# Editing a nanobody against Aquifex aeolicus tRNA-specific adenosine deaminase

The nanobody covered a patch of the Aquifex aeolicus tRNA-specific adenosine deaminase made of a beta strand, neighbouring loops and a little helix. Aromatic and aliphatic side chains lay there among charged ones.

Target sequence: MGKEYFLKVALREAKRAFEKGEVPVGAIIVKEGEIISKAHNSVEELKDPTAHAEMLAIKEACRRLNTKYLEGCELYVTLEPCIMCSYALVLSRIEKVIFSALDKKHGGVVSVFNILDEPTLNHRVKWEYYPLEEASELLSEFFKKLRNNII

Starting nanobody: QVQLQESGGGLVQPGGSLRLSCAASGFTFDDYSMNWVRQAPGEGREWVSSIRMVRDRTYYADSVKGRFTIARDNVKNTLYLLMDSLKSDDTAVYYCARSNSGRYYDISEFSSWGQGTQVTVSS

All structures and outcomes here were computed predictions, not laboratory measurements. Residues are numbered sequentially along each chain, without an antibody numbering scheme.

Of the binder's three recognition loops, CDR1 used Asp31 to form a salt bridge with target Lys104, and CDR2 lay over the target loop around Val110. CDR3 paired with the strand, its Asn100 and Gly102 making backbone hydrogen bonds to target Tyr129 and Trp127. Each trial edited the working design, meaning the best sequence so far, and was compared with it.

## Trial 1: R103H

Binder Arg103, in CDR3, rested against target Arg124, putting like charges together. Once R103H was made, the binder was predicted to grip about as tightly as before, and the edit was not kept.

His103 still touched Arg124 and hydrogen-bonded to target Asp117, while binder Arg52 lost contact with target Val110. Gains and losses may have cancelled.

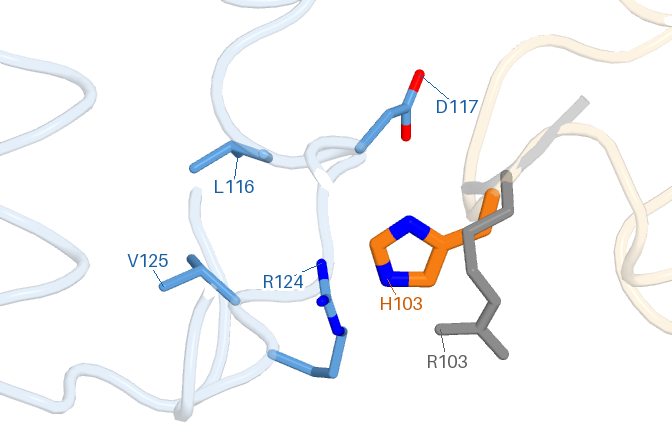
R103H near target Asp117 and Arg124, with the old side chain gray, the new one orange and target residues blue. Throughout, dashed lines are the polar contacts of just the one model drawn; only those that persist from model to model count as bonds in the text.

## Trial 2: S33I+S99Q+R103H

Binder Ser33, in CDR1, grazed target Val110; in CDR3, Ser99 had no steady partner and Arg103 met target Arg124. Predicted affinity showed no real departure from the working design, which stayed in place.

Ile33 packed against target Trp127, Gln99 brushed it, and His103 hydrogen-bonded to target Asp117 and Arg124. CDR2 gained contact with target Asn114 but lost contacts with Val110, Ser111 and Val112, perhaps offsetting the additions.

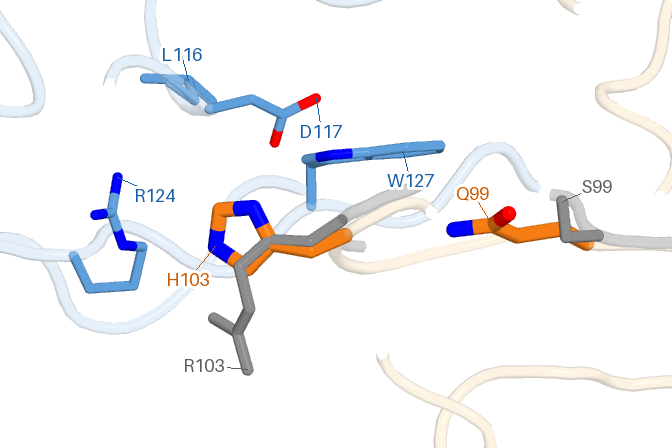
R103H and S99Q with target Asp117, Arg124 and Trp127.

## Trial 3: R52N+R55G+S101G

In the binder's CDR2, Arg52 formed a salt bridge with target Asp117 and touched Val110 and Trp127, while Arg55 leaned on target Val112. CDR3's Ser101 met target Glu128. In this binder, the edits sharply reduced predicted binding and were discarded.

No reliable binding arrangement emerged. Asparagine cannot replace a salt bridge, and glycines can loosen loops, but these possible costs were not separated.

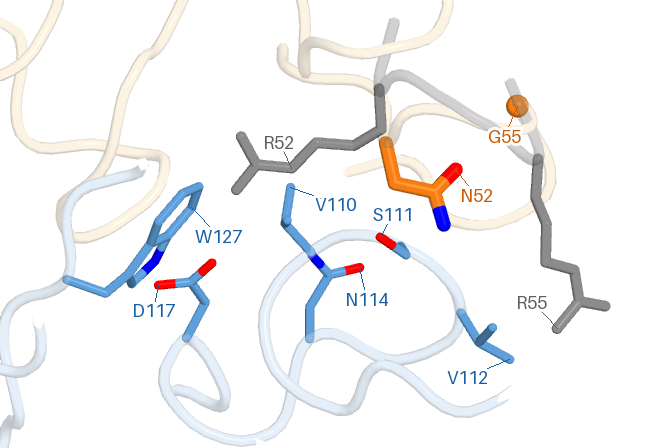
R52N and R55G with target Val110, Val112, Asp117 and Trp127.

## Trial 4: R52N+R55G+S99Q

The same binder arginines, partners of target Asp117 and Val112, were replaced along with the unengaged Ser99. The sequence containing these edits was predicted to bind more loosely and was dropped.

Its position on the target was uncertain. Since binder Ser101 was intact here, the shared CDR2 edits seemed the likelier cause.

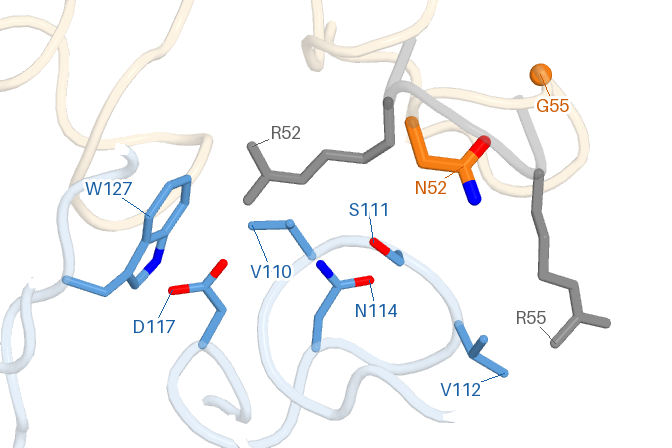
R52N and R55G beside target Val112, Asn114 and Asp117.

## Trial 5: S33I

Binder Ser33, in faint contact with target Val110, became isoleucine with no accompanying edit. Modelled against the target, this variant showed a loss in affinity and was set aside.

No dependable contacts were available to explain it. Isoleucine had been tolerated in trial 2, suggesting that its fit depended on other binder residues.

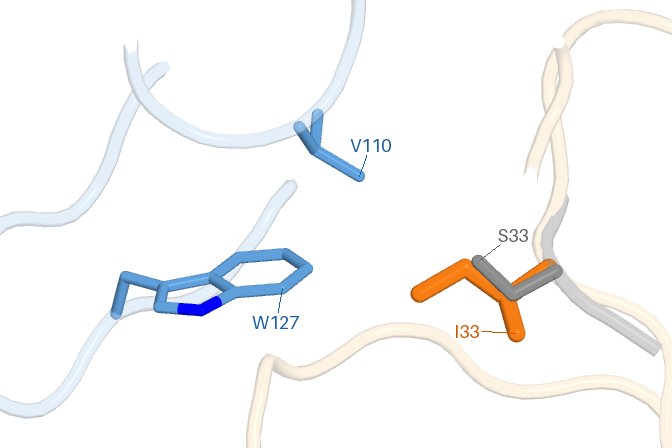
S33I with target Val110 and Trp127.

## Trial 6: M53L+R103H

Binder Met53, in CDR2, lay against target Val110, and binder Arg103 against target Arg124. With these edits, affinity was expected to increase, and the variant became the working design.

Leu53 and His103 kept those partners, without the close pairing of positive charges, although binder Arg52 left Val110. Because R103H alone had been neutral, leucine appeared to make the difference, at least alongside histidine. Its branched, less flexible side chain may have suited the hydrophobic valine better.

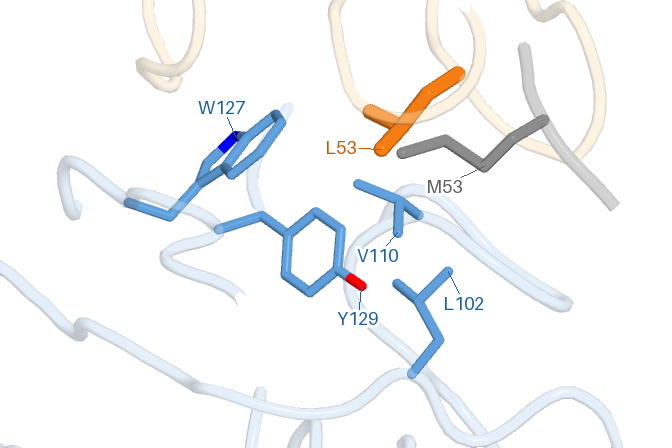
M53L with target Leu102, Val110, Trp127 and Tyr129.

## Trial 7: S33Y+R52N+S101F

Binder Ser33 now lacked a steady contact, Arg52 paired with target Asp117, and binder Ser101 skimmed target Trp127. Once all three were changed, the modelled grip was far looser, so the working design stood.

The binder could not be placed with confidence. Every variant containing R52N had fared poorly, consistent with a need for the salt bridge, though the added rings could also have crowded the interface.

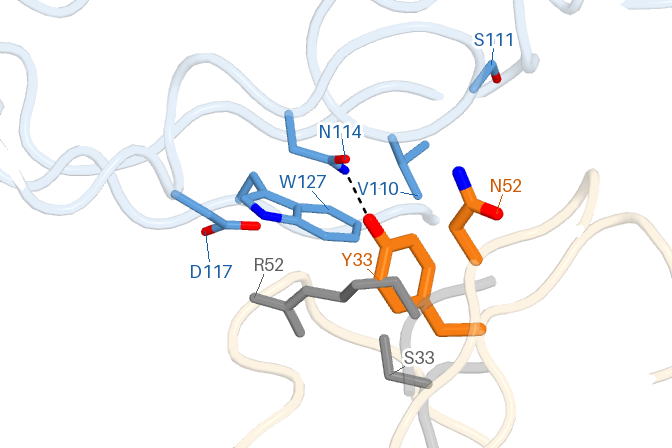
R52N and S33Y with target Val110, Asp117 and Trp127.

## Trial 8: D30S+S33I+S99Q

Binder Asp30 and Ser33 in CDR1, and Ser99 in CDR3, all lacked steady target contacts. Computed affinity improved over the working design, and all three edits were carried forward.

Ser30 lightly touched target Lys104, Ile33 packed against target Val110 and Trp127, and Gln99 also lay against Trp127. The longer side chains probably covered hydrophobic surface that serines could scarcely reach. No edit earned individual credit, and the same Ile33 and Gln99 had brought no gain in trial 2, without binder Ser30 and Leu53.

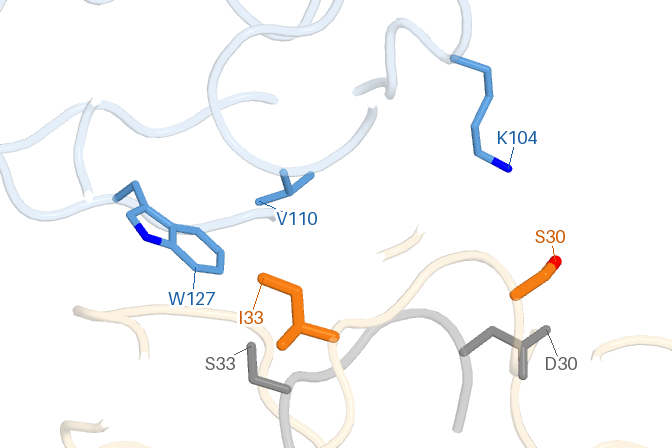
S33I and D30S with target Lys104, Val110 and Trp127.

## Trial 9: V54N+S101M

Binder Val54, in CDR2, only brushed target Ser111 and Val112, while binder Ser101 rested on target Glu128. In this binder, the edits did not appreciably alter predicted binding and were not retained.

Both new residues kept the old contacts, and binder Leu53 additionally reached target Leu102. These positions seemed to tolerate some change in size or polarity.

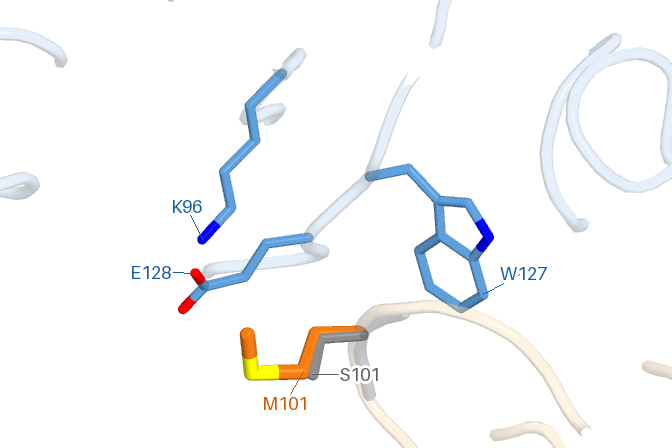
S101M with target Lys96, Trp127 and Glu128.

## Trial 10: H103R

Binder His103, now lying against target Arg124 and Lys126, was returned to arginine. The sequence containing H103R was predicted to bind more loosely, so histidine stayed.

Arg103 lost that packing and brought its positive charge near Lys126. Binder Tyr104 gained contact with target Pro119, while binder Gly102 lost a hydrogen bond to target Trp127. Poorer packing and repulsion plausibly mattered more here than in the starting design, where arginine and histidine had performed alike.

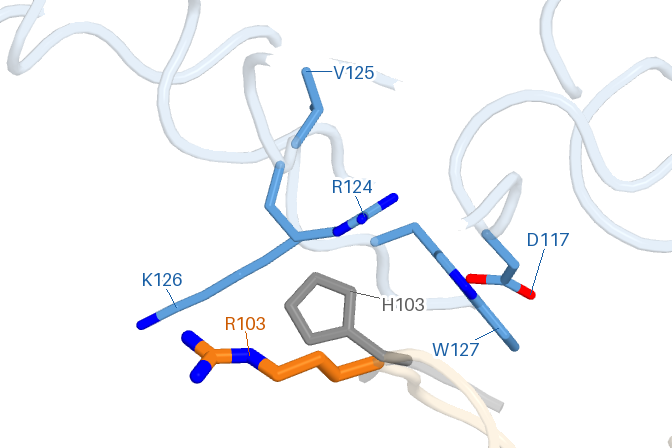
H103R with target Arg124, Lys126 and Trp127.

## Trial 11: R57V+Q99F+H103Y

Binder Arg57, in CDR2, grazed target Val112, Phe113 and Asn114. Binder Gln99 covered target Trp127, and His103 met target Arg124 and Lys126. Modelled against the target, the variant showed a large loss in affinity and was rejected.

No trustworthy complex resulted. Larger rings in CDR3 may have fitted poorly, but removing Arg57 could also have contributed.

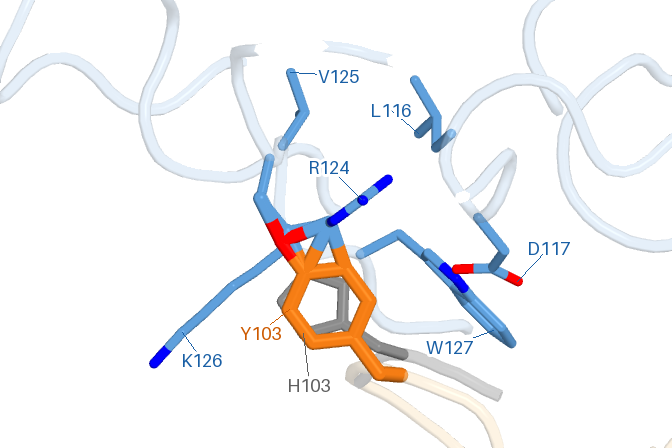
H103Y with target Asp117, Arg124 and Lys126.

## Trial 12: I33S+Q99T+H103G

These edits shortened binder Ile33, which touched target Val110 and Trp127; Gln99, also on Trp127; and His103, against target Arg124 and Lys126. With them, affinity was expected to fall steeply, and none was kept.

The binding geometry was unresolved. Smaller side chains presumably withdrew packing from several places at once.

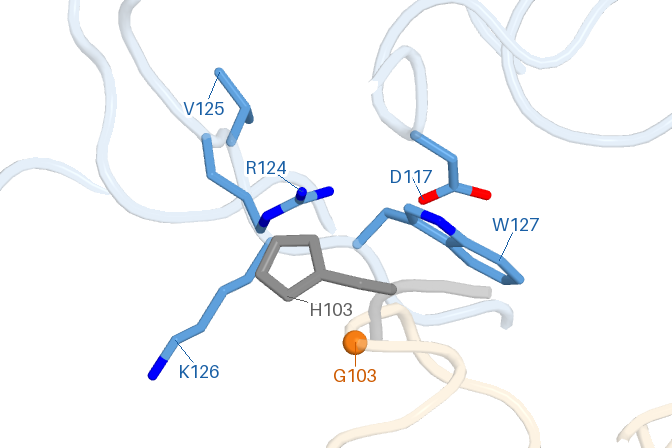
H103G with target Arg124, Lys126 and Trp127.

## Trial 13: Y32W+L53Y

Binder Tyr32, in CDR1, lay against target Tyr129, and binder Leu53 against target Val110 and Ser111. Once both were enlarged, the binder was predicted to grip far more loosely, and the edits were abandoned.

There was no convincing placement to inspect. Either new side chain might have been too bulky for its site.

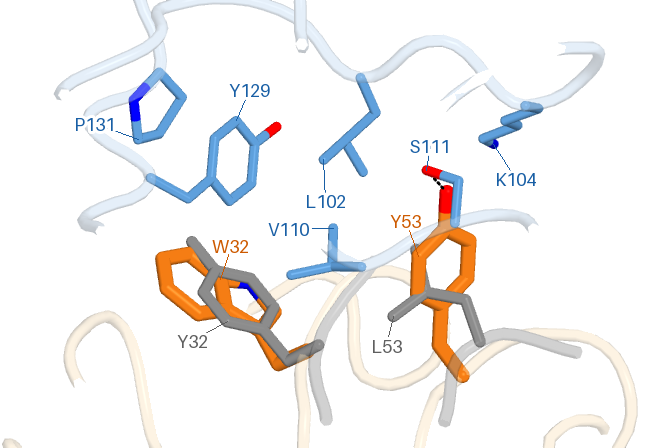
L53Y and Y32W with target Val110, Ser111 and Tyr129.

## Trial 14: H103E

Binder His103, against positively charged target Arg124 and Lys126, became negatively charged glutamate. The affinity prediction was a probable decline from the working design, so histidine remained.

Glu103 touched both residues and formed a salt bridge with Lys126. Binder Arg57 gained a hydrogen bond to target Asn114, and binder Tyr104 met target Pro119 and Arg124, but binder Gly102 lost a hydrogen bond to target Trp127. These contacts did not readily explain the result; complementary charge was apparently not enough.

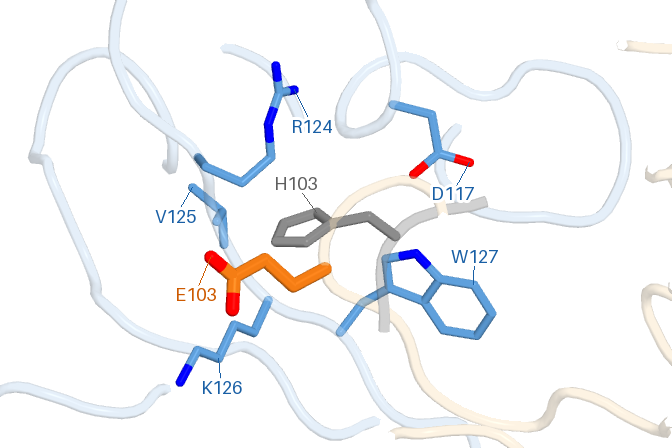
H103E with target Asp117, Arg124 and Lys126.

## Trial 15: Y32V+I33F

In the binder's CDR1, Tyr32 contacted target Tyr129, and Ile33 contacted target Val110 and Trp127. In this binder, the edits greatly reduced predicted binding and were not adopted.

The complex was too uncertain to interpret. Valine may have fallen short of Tyr129, or phenylalanine may have crowded Trp127.

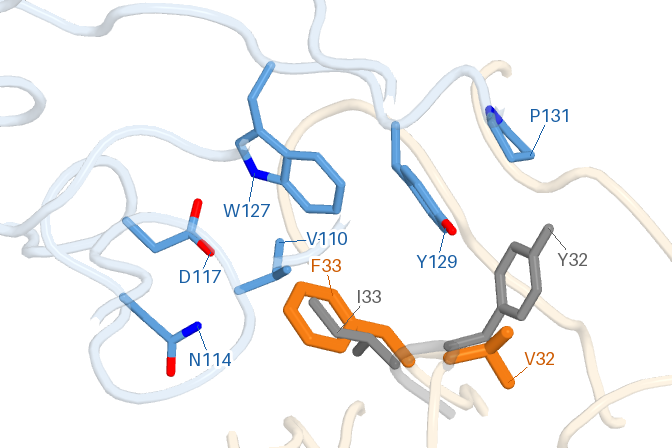
I33F and Y32V with target Val110, Trp127 and Tyr129.

## Trial 16: N100I

Binder Asn100, in CDR3, hydrogen-bonded to target Tyr129, backbone to backbone. The sequence containing N100I was predicted to bind more tightly and became the working design.

Ile100 kept that bond, and no new contact explained the gain. Beta-branched isoleucine favors an extended backbone and may have steadied the strand pairing. Binder Gly102 lost a hydrogen bond to target Trp127 while keeping their backbone pairing, so that loss alone was unlikely to explain trials 10 and 14.

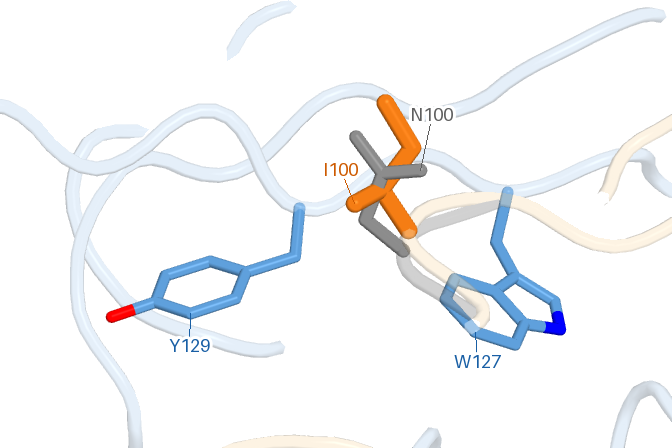
N100I with target Trp127 and Tyr129.

## The resulting design: D30S+S33I+M53L+S99Q+N100I+R103H

The best design overall came from trial 16. It was predicted to bind far better than the starting nanobody, with moderate confidence in its modelled interface.

Final sequence: QVQLQESGGGLVQPGGSLRLSCAASGFTFSDYIMNWVRQAPGEGREWVSSIRLVRDRTYYADSVKGRFTIARDNVKNTLYLLMDSLKSDDTAVYYCARQISGHYYDISEFSSWGQGTQVTVSS

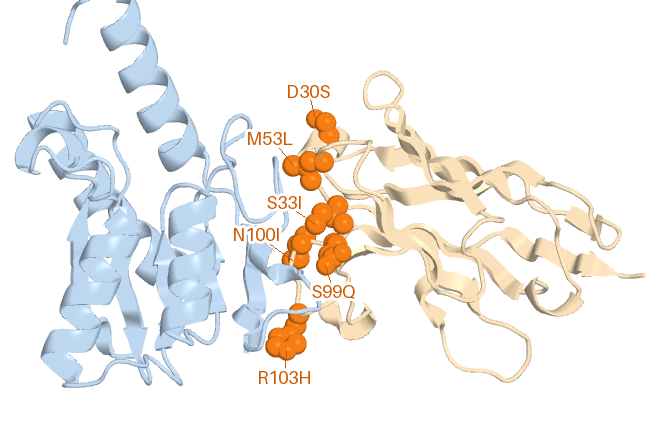
The whole final complex, with the target pale blue, the binder pale orange and side chains that differ from the start as orange spheres.

## What this target wanted from a binder

The predictions favored a CDR3 paired with the target strand, with binder Ile100 and Gly102 bonding to the backbone of target Tyr129 and Trp127. Alongside, they favored medium-sized side chains over target Val110 and Trp127: aliphatic Ile33 and Leu53, with Gln99. Ile33 was favored only in combination with other edits. Binder Tyr32 supplied an aromatic partner for target Tyr129.

Around this core, binder Asp31, Arg52 and Glu109 formed salt bridges with target Lys104, Asp117 and Lys126, respectively. Against target Arg124 and Lys126, the later predictions preferred histidine at binder position 103 to arginine, and probably to glutamate. Binder positions 54 and 101 allowed some variation.

The predictions disfavored combinations that removed binder Arg52, shrank positions 33, 99 and 103 together, or put larger aromatic residues at 32, 33, 53, 99 or 103. Those edits always came in groups, so the case for avoiding any single one was less certain.